The target is a putative pterin-4-alpha-carbinolamine dehydratase from an Actinomycetota bacterium. Its site spans a helix near the N-terminus, the loop that follows and several neighboring strands, mixing nonpolar patches with charged side chains.

Target sequence: MNRISDAAFLTWVANHPDWVREDETIFKTRRGDTFAAAMGFVTGIGVLADTADHHPDIDIRYRDVTVALTTHSEHALTTKDLELAAAIDALP

The binder is an antibody Fv, starting from: VH: EVQLVESGGGLIQPGGSLRLSCAASGLDLINYRLSWVRQAPGKGLEWVSVIRILDRTKYADSVKGRFTISRDNSKNTLYLQMNSLRAEDTAVYYCARLEVSFFSWGQGTLVTVSS VL: DIQMTQSPSSLSASVGDRVTITCQASQDIDSKLNWYQQKPGKAPKLLIYDASHLFTGVPSRFSGSGSGTDFTFTISSLQPEDIATYYCQQSKDYPFTFGQGTRLEIK

This is the structural model for those sequences.
Amino acid sequence: MNRISDAAFLTWVANHPDWVREDETIFKTRRGDTFAAAMGFVTGIGVLADTADHHPDIDIRYRDVTVALTTHSEHALTTKDLELAAAIDALP
Amino acid sequence: EVQLVESGGGLIQPGGSLRLSCAASGLDLINYRLSWVRQAPGKGLEWVSVIRILDRTKYADSVKGRFTISRDNSKNTLYLQMNSLRAEDTAVYYCARLEVSFFSWGQGTLVTVSS
Amino acid sequence: DIQMTQSPSSLSASVGDRVTITCQASQDIDSKLNWYQQKPGKAPKLLIYDASHLFTGVPSRFSGSGSGTDFTFTISSLQPEDIATYYCQQSKDYPFTFGQGTRLEIK
Repeated sequence: MNRISDAAFLTWVANHPDWVREDETIFKTRRGDTFAAAMGFVTGIGVLADTADHHPDIDIRYRDVTVALTTHSEHALTTKDLELAAAIDALP
Repeated sequence: EVQLVESGGGLIQPGGSLRLSCAASGLDLINYRLSWVRQAPGKGLEWVSVIRILDRTKYADSVKGRFTISRDNSKNTLYLQMNSLRAEDTAVYYCARLEVSFFSWGQGTLVTVSS
Repeated sequence: DIQMTQSPSSLSASVGDRVTITCQASQDIDSKLNWYQQKPGKAPKLLIYDASHLFTGVPSRFSGSGSGTDFTFTISSLQPEDIATYYCQQSKDYPFTFGQGTRLEIK
């Protein structure tokens, strides 16, 4: 079981500063330079999600892409969420 | 270095309106939850409102229906629109960045509601 | 709403004294309890989060403990710069309510 405490999250987020936790979900919003760039980011997330077998909710509002990660089967934030979040941070 | 700077406070009569601003530097507000917290003179801290990811909002019962929290991400600025002001709204108003707790605070702006 | 009751409302102590402040929640808040210091004319400053975790840069003389409904904040050896008002605050559910504060003075 890999549930994430507030303290563990604050330690993790020090190295991933654009992620914000609300309850058992973490969020990041990234604005693309163009709508096409935003859609490219979404496509990159899709590839990472299929590879990890762990899929975020994605909200697209023009150039603003908001990614939400939680582990639904656990009703909790888990290490799967943080690992995928870190991989998303590495996307161009 | 993250800085939050409140402005827009002043003296207003009951029933009046004010809009407070909180200008942020050193961070993009789009990525954070942001709150207003107030403190009446000589009194304790009272949570007022939060704007959350995707602009979802919550309010303290004492201000619900009268105050509106919002933000303009292009100006990197948080707002509090205060309508139908009452004497009990007199306070220093702080904006704060919310993580698991209130991590960063502005210096506050004073709102005085009196005849 | 979750009510937070702080005790005492004020206290005086000497430099070097051990100071203890308590905070009680009206319902179970797990460990979702924070402690803030506020000096006159200044915004509050976070000292302790999640009941017992010291925030970065905060001196080790500050500590916190507790879970559920009963929480304790301790200054192990009071220093002159610790004159302030201290607040507990629950972060379990909105509205994120504060205790009424404890004003600490040096004798």

Binder residues are marked VH or VL, and numbering is sequential along each chain. All structures and binding outcomes here come from computation, and none is measured. Each variant is built on, and compared with, the best design so far, called the working design.

## Variant 1: VH L54→Y

VH L54, in CDR-H2, rests against target strand residues D59 and T66. With tyrosine in its place, predicted binding is essentially unchanged, and leucine stays. The ring keeps both contacts and also reaches target R61, while other contacts shift around the interface. There appears to be room for a larger side chain, but little reward.

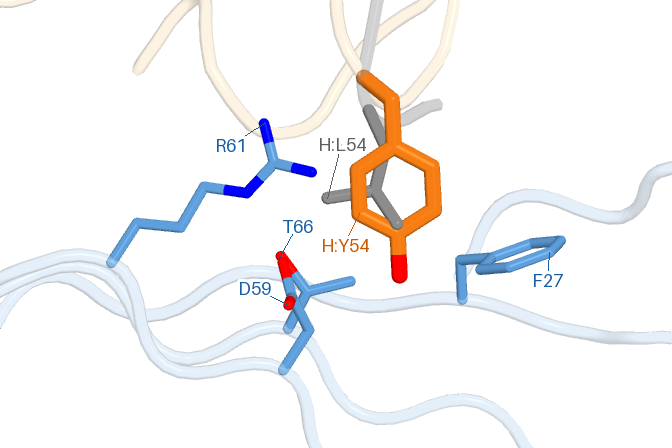
VH L54→Y near target D59, R61 and T66, with the old side chain gray, the new one orange and target residues blue. Each close-up shows one of several predicted models, with close polar atoms joined by dashes; the text goes by what most predictions agree on, which may be fewer bonds.

## Variant 2: VH R52→F and VL Y49→E

VH R52, in CDR-H2, forms a salt bridge with target E22, and framework residue VL Y49 lies against target L10. Computed binding goes down when both are replaced, so neither edit is kept. No reliable pose emerges. Losing a charge pair or placing a carboxylate beside leucine could each be costly, and this variant cannot separate the two.

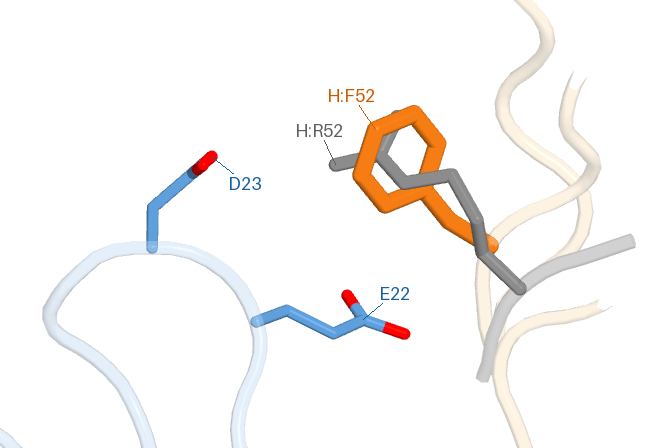
VH R52→F beside target E22 and D23.

## Variant 3: VH L34→I and VH L54→K

VH L34, in CDR-H1, has no consistent target contact, whereas VH L54 touches target D59 and T66. The pair of edits is disfavored by the calculation and dropped. The binder's placement is uncertain. Adding charge at a contact is the bigger chemical change, though this result alone cannot assign blame.

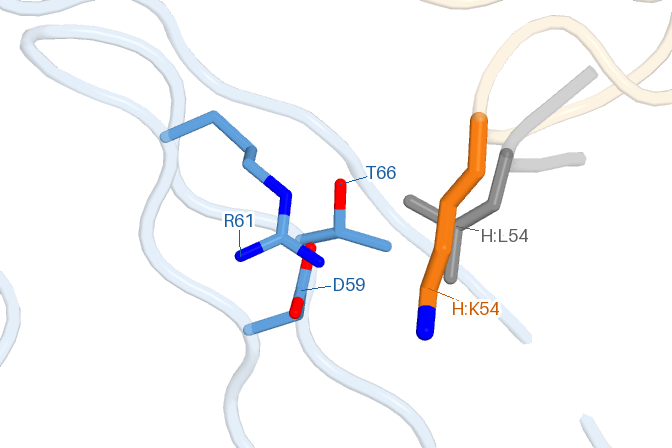
VH L54→K with target D59, R61 and T66.

## Variant 4: VH L54→N and VL H53→W

A polar amide replaces the leucine lying on target D59 and T66, while tryptophan replaces the CDR-L2 histidine touching target A7. Predicted binding is reduced, and the working design stands. Without a trustworthy pose, lost nonpolar contact at the strands and crowding at the helix both remain possible explanations.

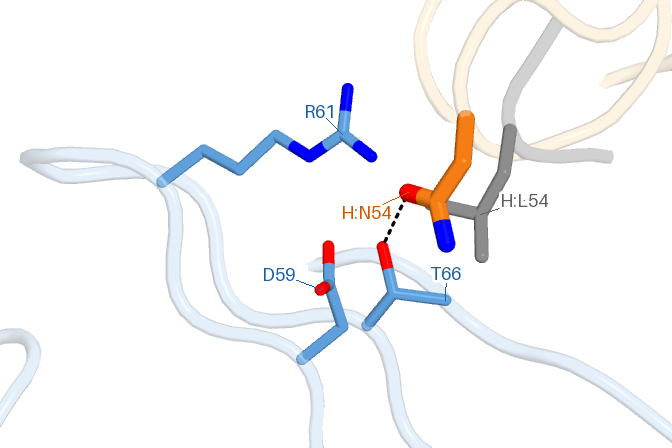
VH L54→N near target D59, R61 and T66.

## Variant 5: VH R52→N

Here the arginine paired with target E22 is edited alone. Computed binding goes down sharply, so arginine stays. The complex cannot be modelled with confidence, but a short, neutral asparagine presumably lacks both the reach and the charge to partner the glutamate.

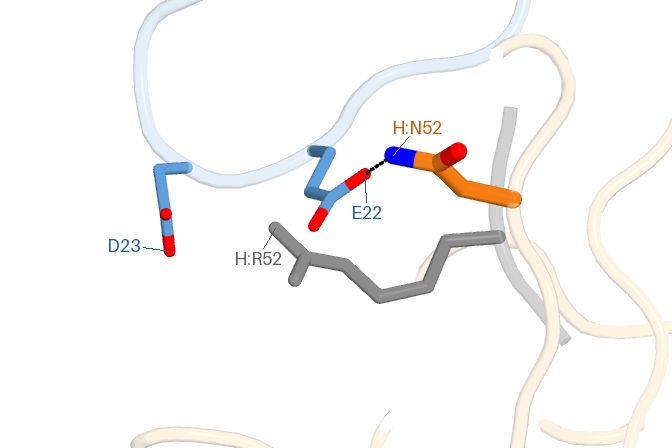
VH R52→N with target E22 and D23.

## Variant 6: VH I30→R

VH I30, in CDR-H1, sits against target T29. Arginine leaves predicted binding about level and is not adopted. It still touches T29 and forms a salt bridge with target D64, but it also approaches the positive target R31, and VH N31 loses its hydrogen bond to the T29 backbone. The gains and costs plausibly cancel.

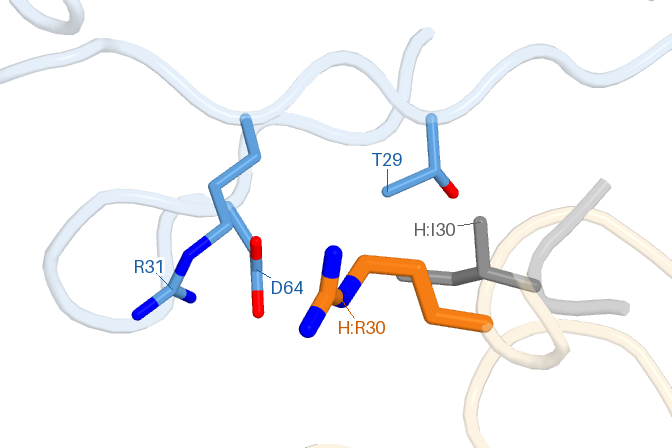
VH I30→R among target T29, R31 and D64.

## Variant 7: VL K32→L

VL K32, in CDR-L1, makes a salt bridge with D6 on the target helix. Leucine is predicted to impair binding and is discarded. It only grazes D6, and the salt bridge between VH R52 and target E22 disappears too. The lysine may therefore help hold the whole Fv in position.

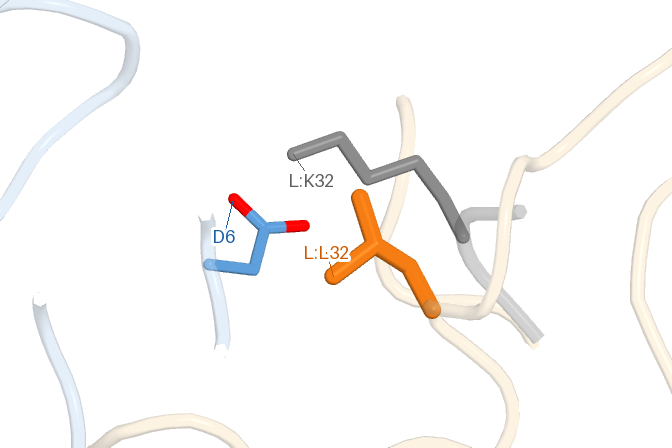
VL K32→L next to target D6.

## Variant 8: VH L54→K

Lysine again replaces the leucine on target D59 and T66, now as the only edit. The calculation strongly disfavors it, and leucine remains. There is no dependable pose to inspect. Although D59 might seem an inviting partner, target R61 is also nearby, so repulsion or the cost of partly burying a charge may dominate. That would fit the tolerance for uncharged tyrosine.

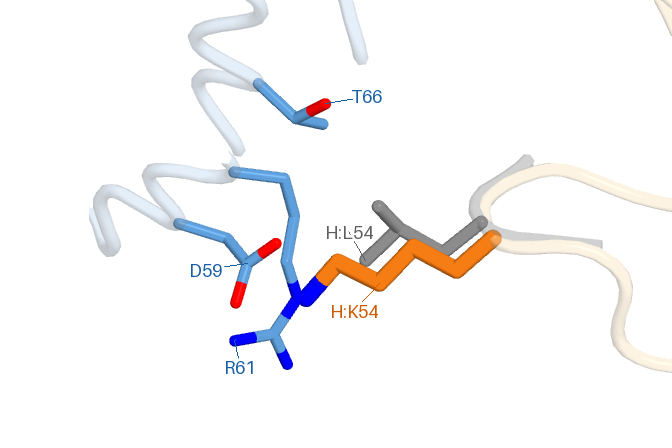
VH L54→K beside target D59, R61 and T66.

## Variant 9: VH V100→S and VL Y49→E

VH V100, in CDR-H3, touches target D6 and L10, and VL Y49 also meets L10. Together the edits are expected to reduce affinity, and both are left behind. The pose is unresolved, but making both partners of L10 more polar probably suits it poorly. VL Y49→E has now appeared in two disfavored pairs, neither of which isolates its effect.

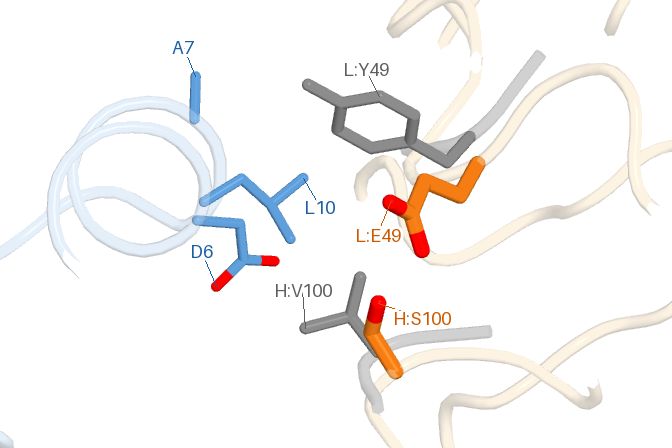
VH V100→S and VL Y49→E around target D6, A7 and L10.

## Variant 10: VH Y32→F

VH Y32, in CDR-H1, hydrogen-bonds to the backbone of target loop residue P17. Removing its hydroxyl makes no clear difference to computed binding, so the working design is unaltered. Phenylalanine only brushes target P17 and V20, which suggests that the hydrogen bond contributes little.

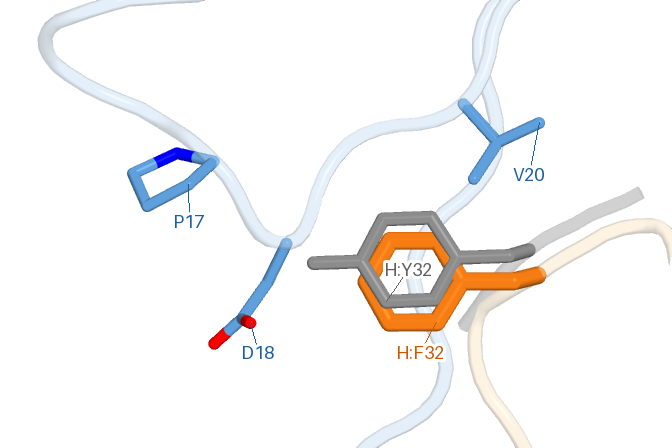
VH Y32→F near target P17, D18 and V20.

## Variant 11: VH S101→I

VH S101, in CDR-H3, makes no lasting contact with the target. With isoleucine there, computed binding goes up, and the edit enters the working design. The new side chain lies against target V13 and A14, and VH R33 gains a salt bridge with target E22. Covering a nonpolar stretch of helix that serine leaves unused is the likely benefit.

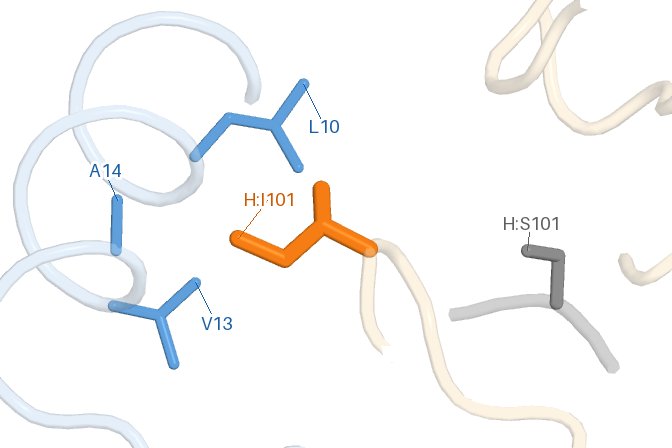
VH S101→I by target L10, V13 and A14, with the old binder superimposed on the new pose.

## Variant 12: VH R52→H

Histidine takes the place of the arginine that bridges to target E22. Predicted binding is reduced, and the edit is set aside. Histidine touches E22 without forming a salt bridge, and VH R33 loses its hold on that glutamate as well. As with asparagine, a shorter and largely neutral side chain seems a poor substitute.

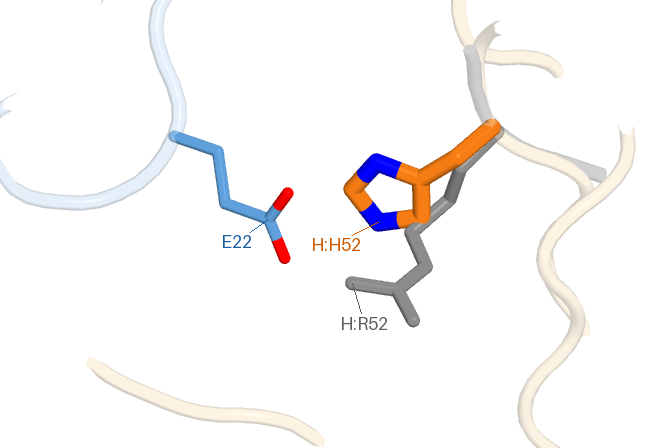
VH R52→H beside target E22.

## Variant 13: VH N31→E

In the current model, VH N31 of CDR-H1 only skims target D18, V20, T29 and R30. The calculation is roughly indifferent to glutamate, so asparagine stays. The new carboxylate lies near the similarly charged D18, while VH I53 gains contact with target V20. Any repulsion is apparently mild or offset.

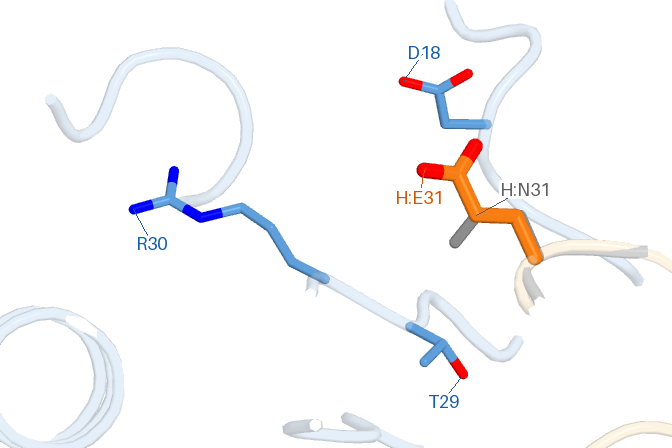
VH N31→E with target D18, T29 and R30.

## Variant 14: VH R33→K and VH I53→M

VH R33, in CDR-H1, touches target V20 and forms a salt bridge with target E22; VH I53, in CDR-H2, rests on target F27. The two edits are predicted to improve binding, and both are carried forward.

Lysine stays against V20 and E22, trading the salt bridge for a hydrogen bond to the target R21 backbone. Methionine spans V20 and F27. Nearby, VH Y32 and VH E99 settle onto V20, and VH N31 hydrogen-bonds to the target D18 backbone. A slimmer cation and a flexible nonpolar chain may allow a closer fit around V20, but neither can be credited alone.

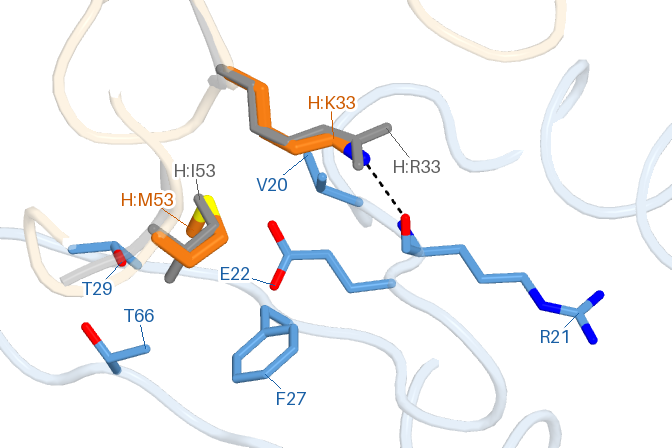
VH R33→K and VH I53→M among target V20, R21, E22 and F27.

## Variant 15: VH L34→V

This edit shortens a CDR-H1 residue with no regular target partner. Predicted binding is about the same, and leucine is retained. Valine also stays clear of the target, which probably explains the indifference.

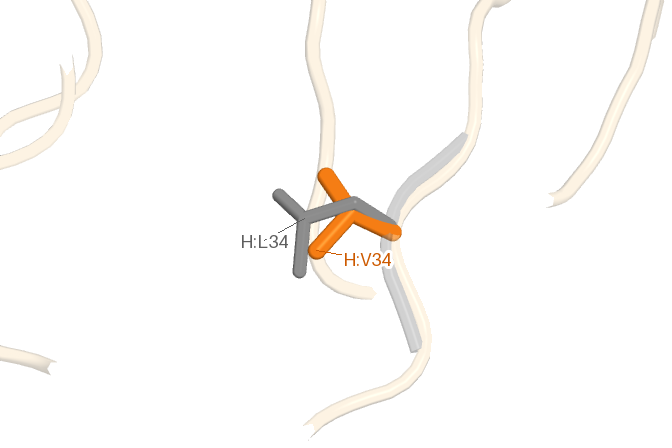
VH L34→V, with no target residue near enough to draw.

## Variant 16: VH F102→A

VH F102, in CDR-H3, lies against target V13 and P17, where helix gives way to loop. Trimming it to alanine is expected to reduce affinity, so the ring stays. Alanine keeps neither contact, and VH N31 and VH E99 lose their packing against target T29 and V20, respectively. The ring seems to cover a nonpolar patch while steadying nearby contacts.

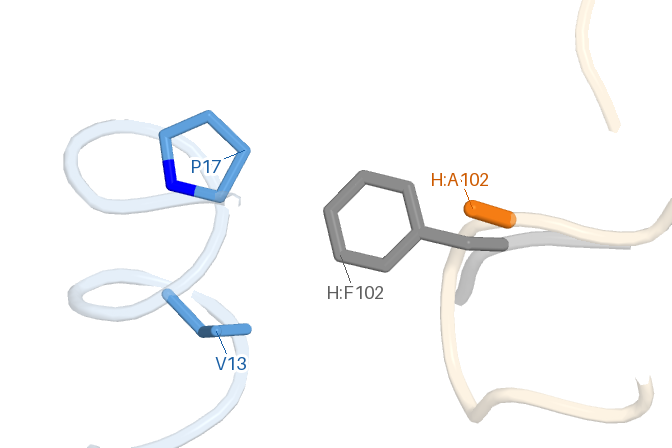
VH F102→A near target V13 and P17.

## Variant 17: VH I101→F

An aromatic ring replaces the isoleucine on target V13 and A14. Computed binding goes down, and isoleucine is kept. Phenylalanine touches both residues and adds target L10, but VH F102 loses V13 and VH E99 loses target V20. The extra bulk may displace its neighbors, so that a local gain costs more elsewhere.

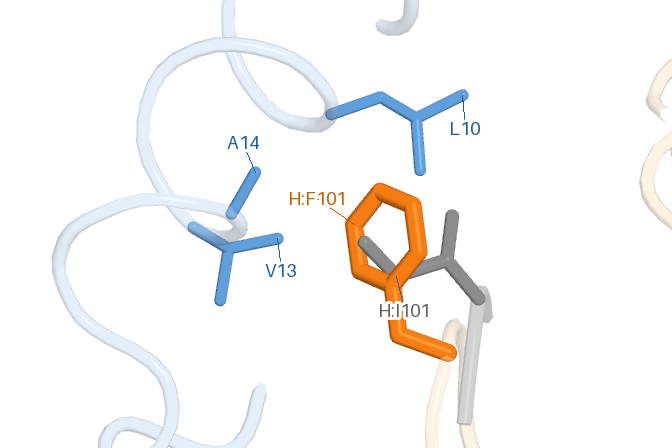
VH I101→F against target L10, V13 and A14.

## Variant 18: VH Y32→A and VH E99→D

VH Y32 now hydrogen-bonds to target D18, and both it and VH E99 of CDR-H3 touch target V20. Shortening the two is favored by the calculation, and both edits join the working design.

Alanine makes only glancing contact with V20, as does aspartate with V20 and target R21. VH M53 extends to target K28, VH N31 rests against D18 instead of hydrogen-bonding to its backbone, and VH I30 loses contact with target D64. These contacts do not clearly explain the gain. Smaller side chains may let their neighbors settle, but the share of each edit is unknown.

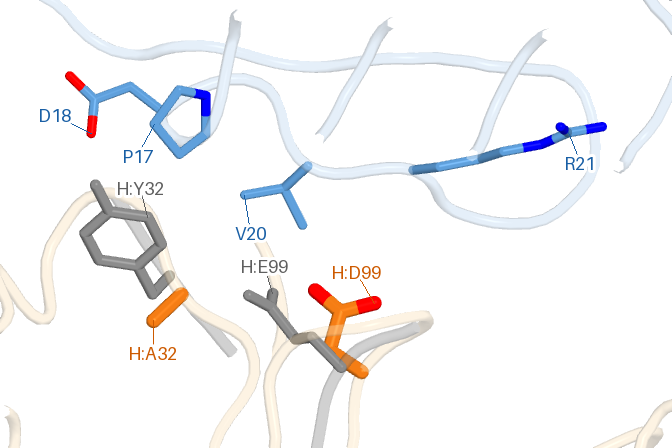
VH Y32→A and VH E99→D near target P17, D18, V20 and R21.

## The final design

The best design overall carries VH Y32→A, R33→K, I53→M, E99→D and S101→I, with VL unchanged. Its predicted binding is greatly improved over the start, and its interface is modelled with confidence.

Final sequence: VH: EVQLVESGGGLIQPGGSLRLSCAASGLDLINAKLSWVRQAPGKGLEWVSVIRMLDRTKYADSVKGRFTISRDNSKNTLYLQMNSLRAEDTAVYYCARLDVIFFSWGQGTLVTVSS VL: DIQMTQSPSSLSASVGDRVTITCQASQDIDSKLNWYQQKPGKAPKLLIYDASHLFTGVPSRFSGSGSGTDFTFTISSLQPEDIATYYCQQSKDYPFTFGQGTRLEIK

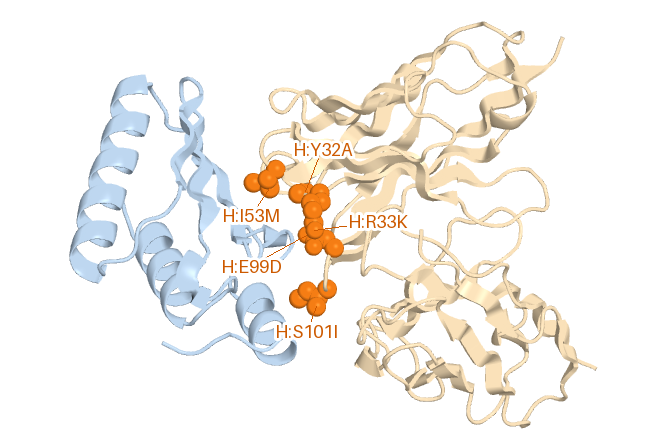
The final complex, with the target pale blue, the binder pale orange and side chains that differ from the start as orange spheres.

## What this target wants

The predictions favor nonpolar coverage of the target helix and adjoining loop: VH V100 on L10, VH I101 on L10, V13 and A14, and VH F102 on V13 and P17. Size matters here, since isoleucine is preferred to both serine and phenylalanine at VH 101, while VH 102 fares better with its ring than with alanine.

They also favor long, positive side chains opposite the target's acids E22 and D6, supplied by VH R52 and VL K32. Along the strands, VH K33 and M53 are favored as a pair around target V20, R21, F27 and K28, and VH I30 and N31 meet target T29. VH 54 suits a sizeable uncharged residue, leucine or tyrosine. The shorter VH A32 and D99 are favored together.

The calculations argue against removing the positive charge at VH 52 or VL 32, placing lysine at VH 54, and, less certainly, making the partners of target L10 more polar. A new charge beside a like charge, as tried at VH 30 and 31, brings no predicted gain.